# Nanobody design against a DUF4440 domain-containing protein

The target is a DUF4440 domain-containing protein from Actinomycetes.

Target sequence: MTDGDEGSVSDRPEIDTEVEAVVDRFFTAFTDGAEHTEAILTEVLLPEAVIVSAAGGLTVYDVRAFTEPRVALLRSGTLAGFREWRTEGRTGLFGDVAQHWRSYAKAWTQDGVERHGAGTKSLQLVRTSAGWRISAVLWDDERA

Starting nanobody, numbered sequentially along the chain: EVQLVESGGGLVQAGGSLRLSCVASGIPLSLLKIAWYRQPPGNERDWVATIGPNSANYADSVKGRFTVSRDNAKNTLYLQMNSLEPEDTATYYCWDSFLGIWGQGTLVTVSS

Computed backbone of the complex, before any changes:
Amino acid sequence: MTDGDEGSVSDRPEIDTEVEAVVDRFFTAFTDGAEHTEAILTEVLLPEAVIVSAAGGLTVYDVRAFTEPRVALLRSGTLAGFREWRTEGRTGLFGDVAQHWRSYAKAWTQDGVERHGAGTKSLQLVRTSAGWRISAVLWDDERA
Amino acid sequence: EVQLVESGGGLVQAGGSLRLSCVASGIPLSLLKIAWYRQPPGNERDWVATIGPNSANYADSVKGRFTVSRDNAKNTLYLQMNSLEPEDTATYYCWDSFLGIWGQGTLVTVSS
């Protein structure tokens, strides 16, 4: 009698941890203040990463076009009440590529009223000599 | 405080044209991703058009008839609507997907 499964669960824990750590840094890039955001995003994103928002119509960014406005908004204090956190997610791995599907929730204040939203991000990752890097991020928000 | 204020709606005959404005205040427009949405009477809000850093995108139903543009010096987003049809009747909103802010809307009525 064979004693175990194919070992599929034990074969993935280290790689799953590395990929999920990169994703975690991406999601937390906006929580530690503006001075850290650019450095974190530069570390976790490939320089050639493609970033696509379907929320509010299709918009395609390169890394700089994605990063600069968000850093500016953090410095202005406009995002002080904005929070975003992960809910459900899963990672798929094959060789040197990975995908991450991640639900999120968010909260902000408008006109003295707290508001809530949610959405899903799809991330694609590749393994490089310097570690795992995000090659694409796509997302949409739940419709109200 | 960041606000979006739409204007330029009104009554227009089918085949006519109208230009809507969305003025952002409290933050420079260049920091915002802003889209046009519309809500036909008794229906959900539908996406119409978005201007991004390098291009504009349109819903299939308005492509070729509507043009979105931006004037950062006036902190204003525009929607030029040509060849209007009765199905274009709606309250038109601008929306900032980054901050989650909606304007109050401006009503467009297209008569047959």

Every structure and binding outcome here is computed by a prediction model, and none has been measured.

## Around the target's glycine loop

The first design changes the binder's Asn57 to Leu, a predicted step backward in binding from the starting nanobody, our initial reference. In CDR2, Asn57 hydrogen bonds to the backbone of target Leu58. A leucine side chain cannot make that bond, which may matter, but the model cannot place this binder reliably enough to show its contacts.

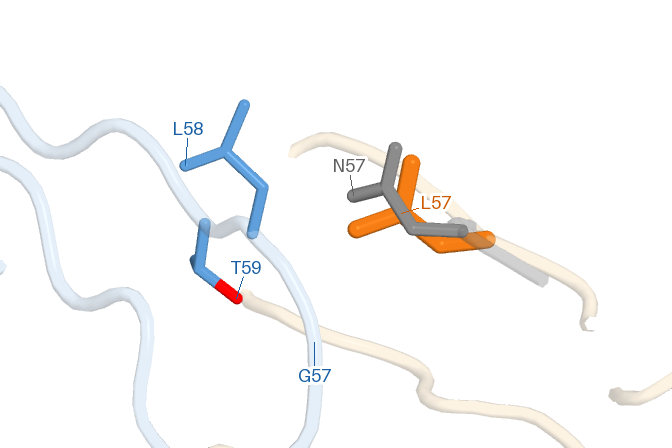
Asn57 to Leu near target Gly57, Leu58 and Thr59, with the old side chain gray, the new one orange and target residues blue. Only one of the repeated predictions is pictured each time, with dashes for its possible hydrogen bonds; the text goes by what most predictions agree on, which may be fewer bonds.

According to the prediction, Lys33 to Arg in CDR1 makes the binder worse at holding the target. Lys33 hydrogen bonds to the backbone of target Ser53, Ala55 and Gly57, and to the Ser53 and Thr59 side chains. Arginine keeps the charge, but its broad, flat tip may not fit where lysine's compact amino group does. No dependable binding arrangement emerges.

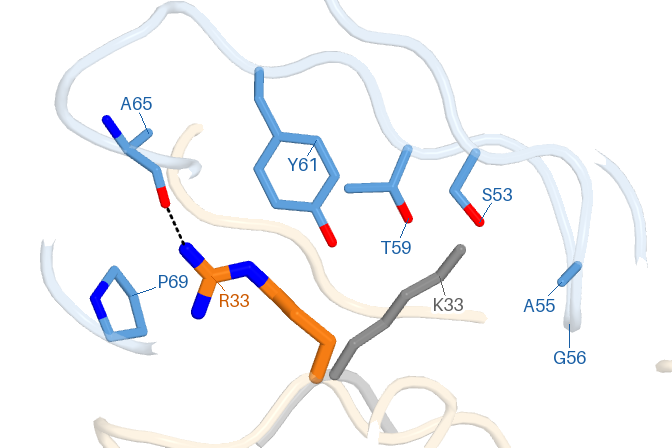
Lys33 to Arg, with target Ser53, Ala55, Gly56 and Thr59 among the residues shown.

Pairing Lys33 to Tyr with Gly100 to Lys is expected to weaken binding. Tyrosine cannot reproduce lysine's cluster of hydrogen bonds, while Gly100 in CDR3 only grazed target Trp108 and Gln110. Losing Lys33 is a plausible cause, but the complex is uncertain and the two effects cannot be separated.

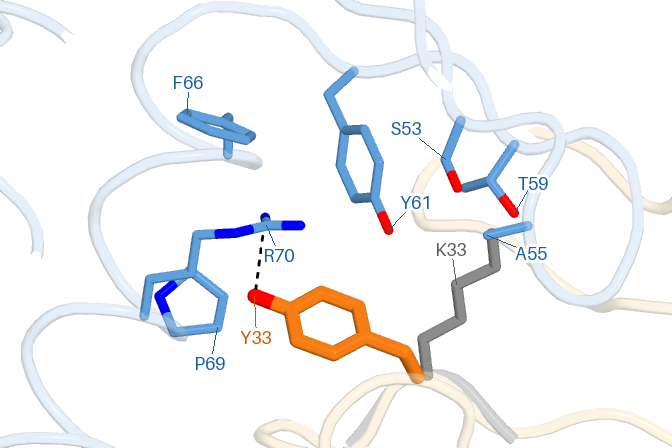
Lys33 to Tyr, with target Ser53, Ala55, Thr59 and Tyr61 among its neighbors.

The predicted outcome of Ala35 to Tyr is a large loss of binding. The binder's Ala35 rests against target Gly56, and a methyl group beside a glycine probably leaves little room for an aromatic ring. The model finds no convincing placement for this design.

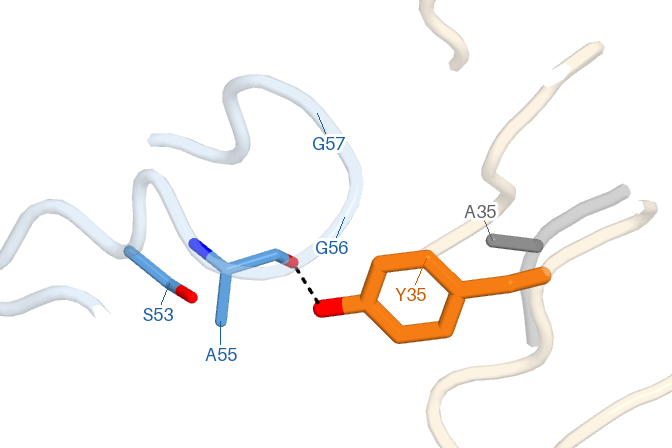
Ala35 to Tyr beside target Ser53, Ala55, Gly56 and Gly57.

## Between the helix and the loop

Introducing Ile27 to His into CDR1 lowers the binder's predicted affinity. Ile27 lies against target Leu73, on a helix, and Thr78, in the loop beyond it. Histidine makes no lasting contact with the target, suggesting that this patch prefers a greasy side chain to a polar ring.

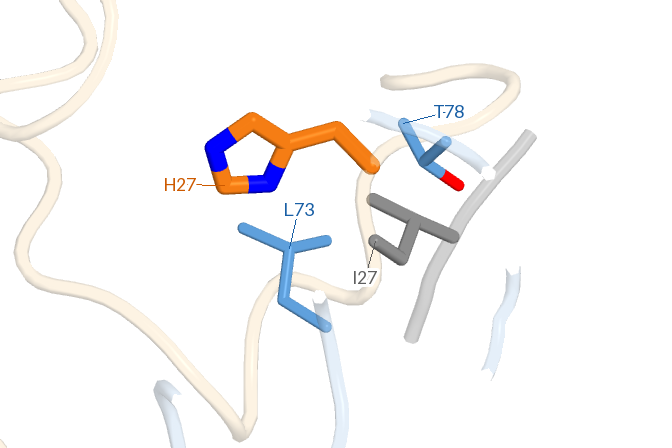
Ile27 to His near target Leu73 and Thr78.

With Thr50 to Asp in CDR2, the modelled binder holds on more weakly than the reference. Thr50 hydrogen bonds to the backbone of target Gly56. Aspartate normally cannot donate a side-chain hydrogen bond, and its charge is costly to bury. Either could matter, though the predicted complex is too uncertain to tell.

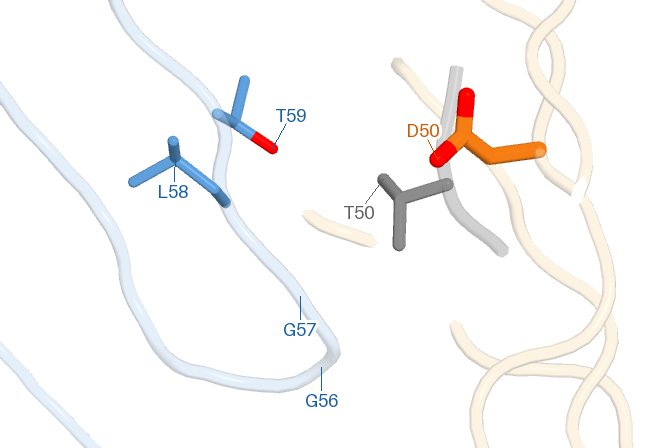
Thr50 to Asp beside target Gly56, Gly57, Leu58 and Thr59.

In terms of predicted binding, Leu31 to Ile in CDR1 falls behind the reference. Both side chains touch Ala72 and Leu73 on the target helix, so the contacts don't explain the drop. Isoleucine branches closer to the backbone, which might subtly alter the fit.

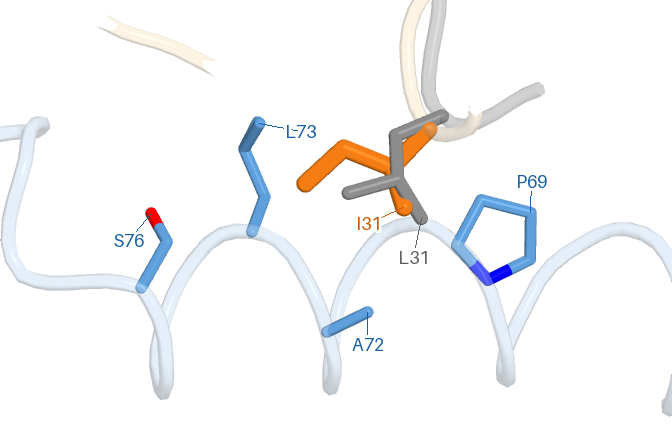
Leu31 to Ile near target Pro69, Ala72, Leu73 and Ser76.

## CDR2 and CDR3 along the target's strands

The model finds that Ala56 to Ser together with Gly100 to Leu makes the binder better at holding the target. Binder position 56 has no steady contact before or after. Leu100, however, lies against target Trp108 and forms a backbone hydrogen bond to Arg115, where glycine made only glancing contacts. Leucine covering an aromatic ring is an appealing explanation, but neither substitution is tested alone.

Elsewhere, binder Glu1 and Val2 engage target Asp111, and Pro53 reaches target Ala65. Binder Ile27, Lys33 and Trp95 lose packing against target Leu73, Thr59 and Ala55, respectively. This design becomes the reference, carrying both substitutions forward.

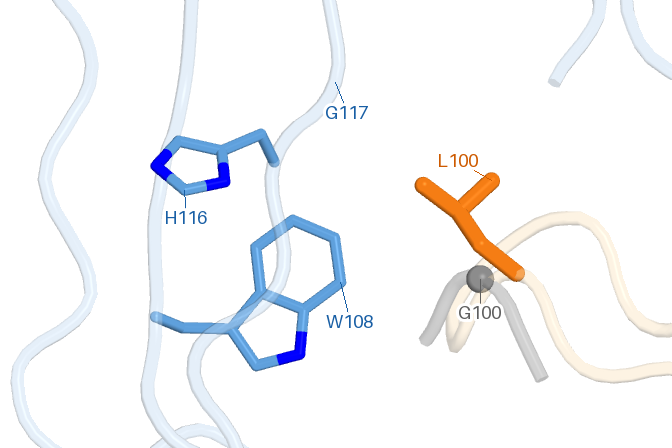
Gly100 to Leu beside target Trp108, His116 and Gly117.

On this new background, Asn57 to Leu is expected to weaken binding. This time the contacts are visible: leucine leans on target Leu58, but the hydrogen bond to that residue's backbone is gone. Binder Lys33 also trades a bond to target Ser53 for one to the Gly56 backbone. Both Leu57 designs suggest that the polar contact is worth more than a hydrophobic one here.

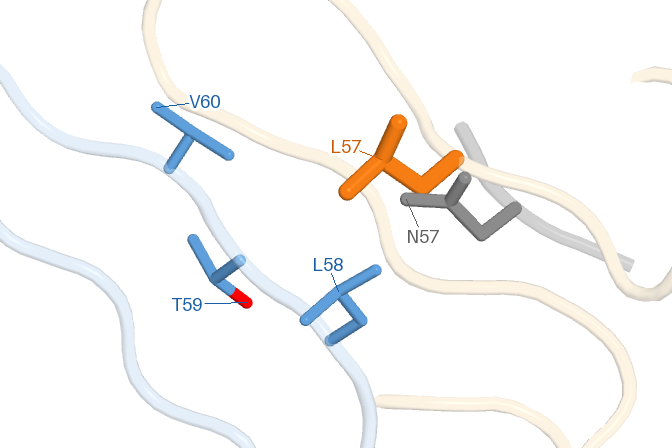
Asn57 to Leu alongside target Leu58, Thr59 and Val60.

The computed outcome of Phe98 to Ile in CDR3 is a gain in binding. Phe98 presses against target Arg70 and Leu73, whereas isoleucine only brushes these and Trp108. The benefit may come from letting its neighbors settle: binder Ser97 gains a hydrogen bond to the target Ala55 backbone, and Leu31 reaches target Pro69. Lys33 exchanges its hydrogen bond to target Thr59 for packing. Ile98 joins the reference.

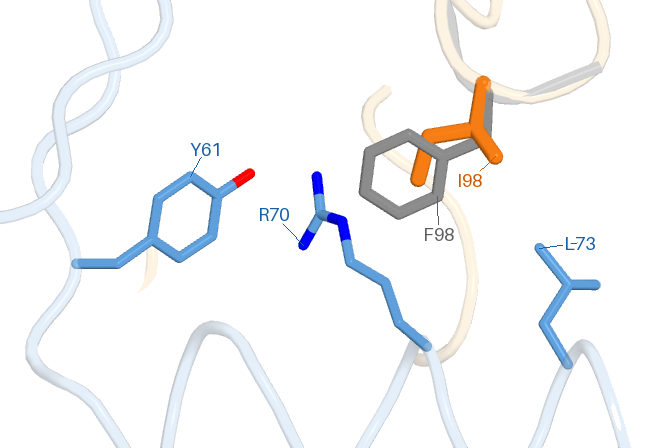
Phe98 to Ile near target Tyr61, Arg70 and Leu73.

Introducing Ser97 to Ala leaves the binder's predicted affinity about where it was. The new hydrogen bond to target Ala55 disappears, and alanine just skims Ala55, Gly56 and Asp141. Binder Lys33 gains bonds to the target Ser53 backbone and Thr59, which may compensate. The serine's bond thus looks dispensable, though the reference keeps Ser97.

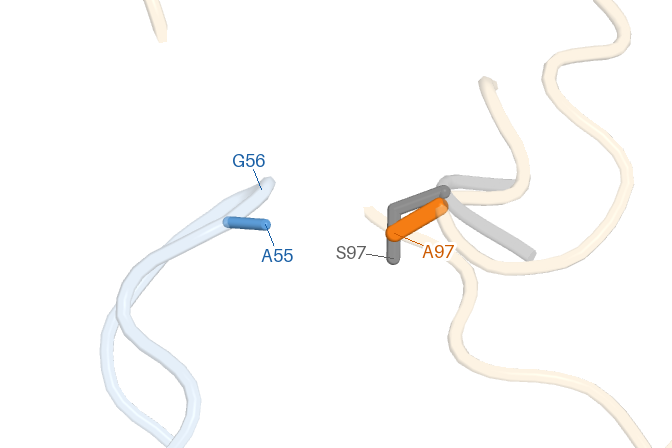
Ser97 to Ala beside target Ala55 and Gly56.

## The surface around target Tyr61

The design with Pro53 to Ala in CDR2 is predicted to bind more weakly than the reference. The proline ring nestles against target Thr59, Tyr61 and Ala65, while alanine keeps no steady contact. Binder Ile27 and Ile98 pick up target Leu73, but Ser97 loses its bond to Ala55, and Glu1 sits near the like charge of target Asp111. Proline probably supplies both a packing surface and loop stiffness.

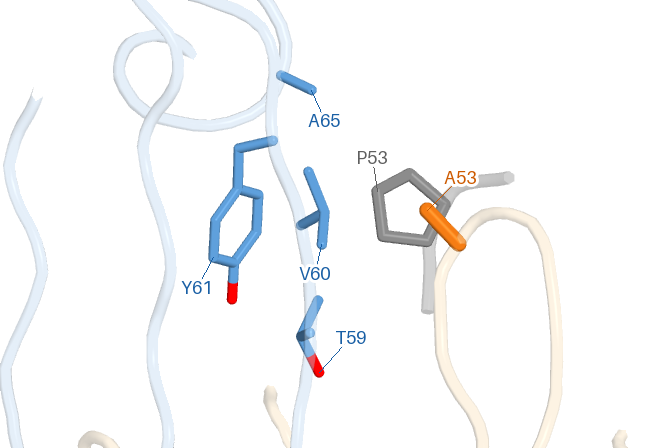
Pro53 to Ala near target Thr59, Val60, Tyr61 and Ala65.

For predicted binding, Asn54 to Phe is an improvement over the reference. The binder's Asn54 has no consistent partner, but phenylalanine reaches target Tyr61, Asp62 and Ala65. Its ring likely buries surface that was going unused, enough to outweigh Pro53 losing touch with target Thr59. Phe54 is carried into the new reference.

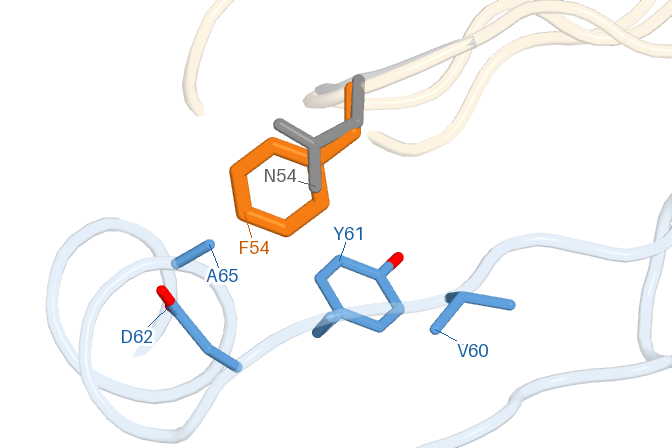
Asn54 to Phe beside target Val60, Tyr61, Asp62 and Ala65.

## Along the helix and its neighboring surfaces

According to the prediction, Leu31 to Asn loosens the binder's hold on the target. Leu31 now covers target Pro69 and Ala72. Asparagine touches Leu73 instead, as does binder Ile98 in this design. A polar amide is a poor match for this nonpolar helix face, and since isoleucine also fell short, leucine's shape probably matters along with its hydrophobicity.

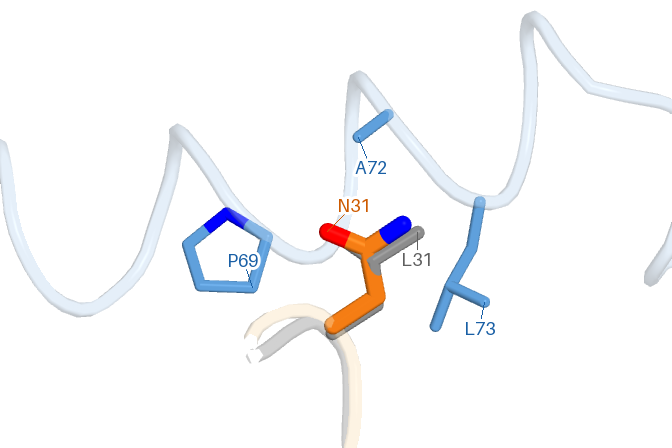
Leu31 to Asn near target Pro69, Ala72 and Leu73.

Leu99 to Ile in CDR3 is expected to leave binding essentially as it is. Leu99 contacts target Leu73, Thr78, Leu79 and Gln110, and its backbone hydrogen bonds to Arg115. Isoleucine keeps only the Leu73, Thr78 and Leu79 contacts, suggesting that this largely hydrophobic patch is what counts. The reference retains Leu99.

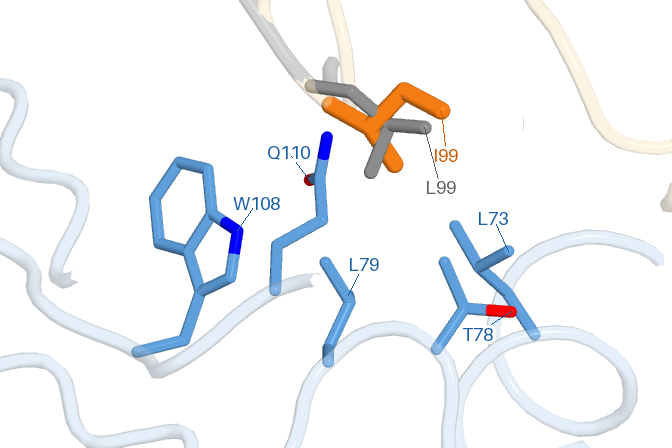
Leu99 to Ile among target Leu73, Thr78, Leu79, Trp108 and Gln110.

The modelled outcome of Leu99 to Phe is a loss of binding. Phenylalanine keeps and loses the same partners as isoleucine, so those contacts cannot explain the difference. Its bulkier ring may nudge the binder out of position: Thr50 comes away from target Gly57, although Lys33 gains a hydrogen bond to target Ser53.

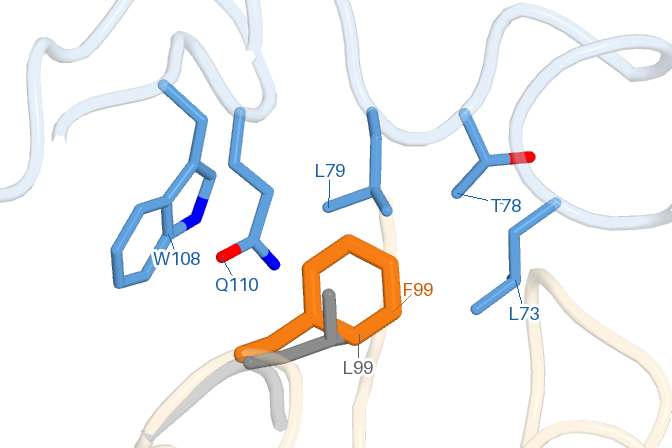
Leu99 to Phe among target Leu73, Thr78, Leu79, Trp108 and Gln110.

Introducing Phe54 to Trp lowers the binder's predicted affinity. Phenylalanine sits against target Tyr61, Asp62 and Ala65, but tryptophan makes only light contact with these and Val60. The larger double ring seems unable to settle as closely.

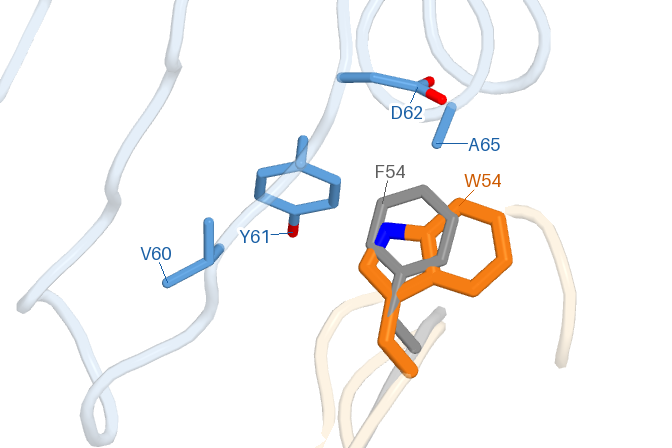
Phe54 to Trp near target Val60, Tyr61, Asp62 and Ala65.

## What this target wants from a binder

The best design overall combines Asn54 to Phe, Ala56 to Ser, Phe98 to Ile and Gly100 to Leu. It is predicted to bind far better than the starting nanobody, with moderate confidence in the modelled interface.

Final sequence: EVQLVESGGGLVQAGGSLRLSCVASGIPLSLLKIAWYRQPPGNERDWVATIGPFSSNYADSVKGRFTVSRDNAKNTLYLQMNSLEPEDTATYYCWDSILLIWGQGTLVTVSS

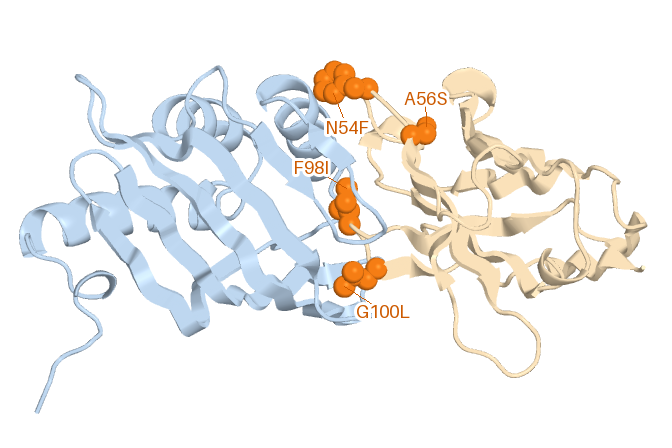
The whole final complex, with the target pale blue, the binder pale orange and side chains that differ from the start as orange spheres.

At the target's loop from Ala55 to Leu58, the predictions favor polar side chains that bond to the backbone: binder Lys33, Thr50 and Asn57. They also favor keeping position 35 small, while position 97 accepts serine or alanine.

Around that polar center, they favor nonpolar side chains of the proper size. Binder Pro53 and Phe54 cover target Tyr61 and Ala65, Leu31 covers Pro69 and Ala72, and Ile27 and either leucine or isoleucine at 99 meet Leu73 and Thr78. Leu100 lies against target Trp108, though its predicted benefit is known only in combination with Ser56.

The predictions argue against replacing Lys33, even with arginine, putting a charge like aspartate at 50, trading Asn57 for leucine, or making positions 27 and 31 polar. They also discourage excess bulk: tyrosine at 35, tryptophan at 54, and phenylalanine at 98 or 99 all fare worse than smaller residues.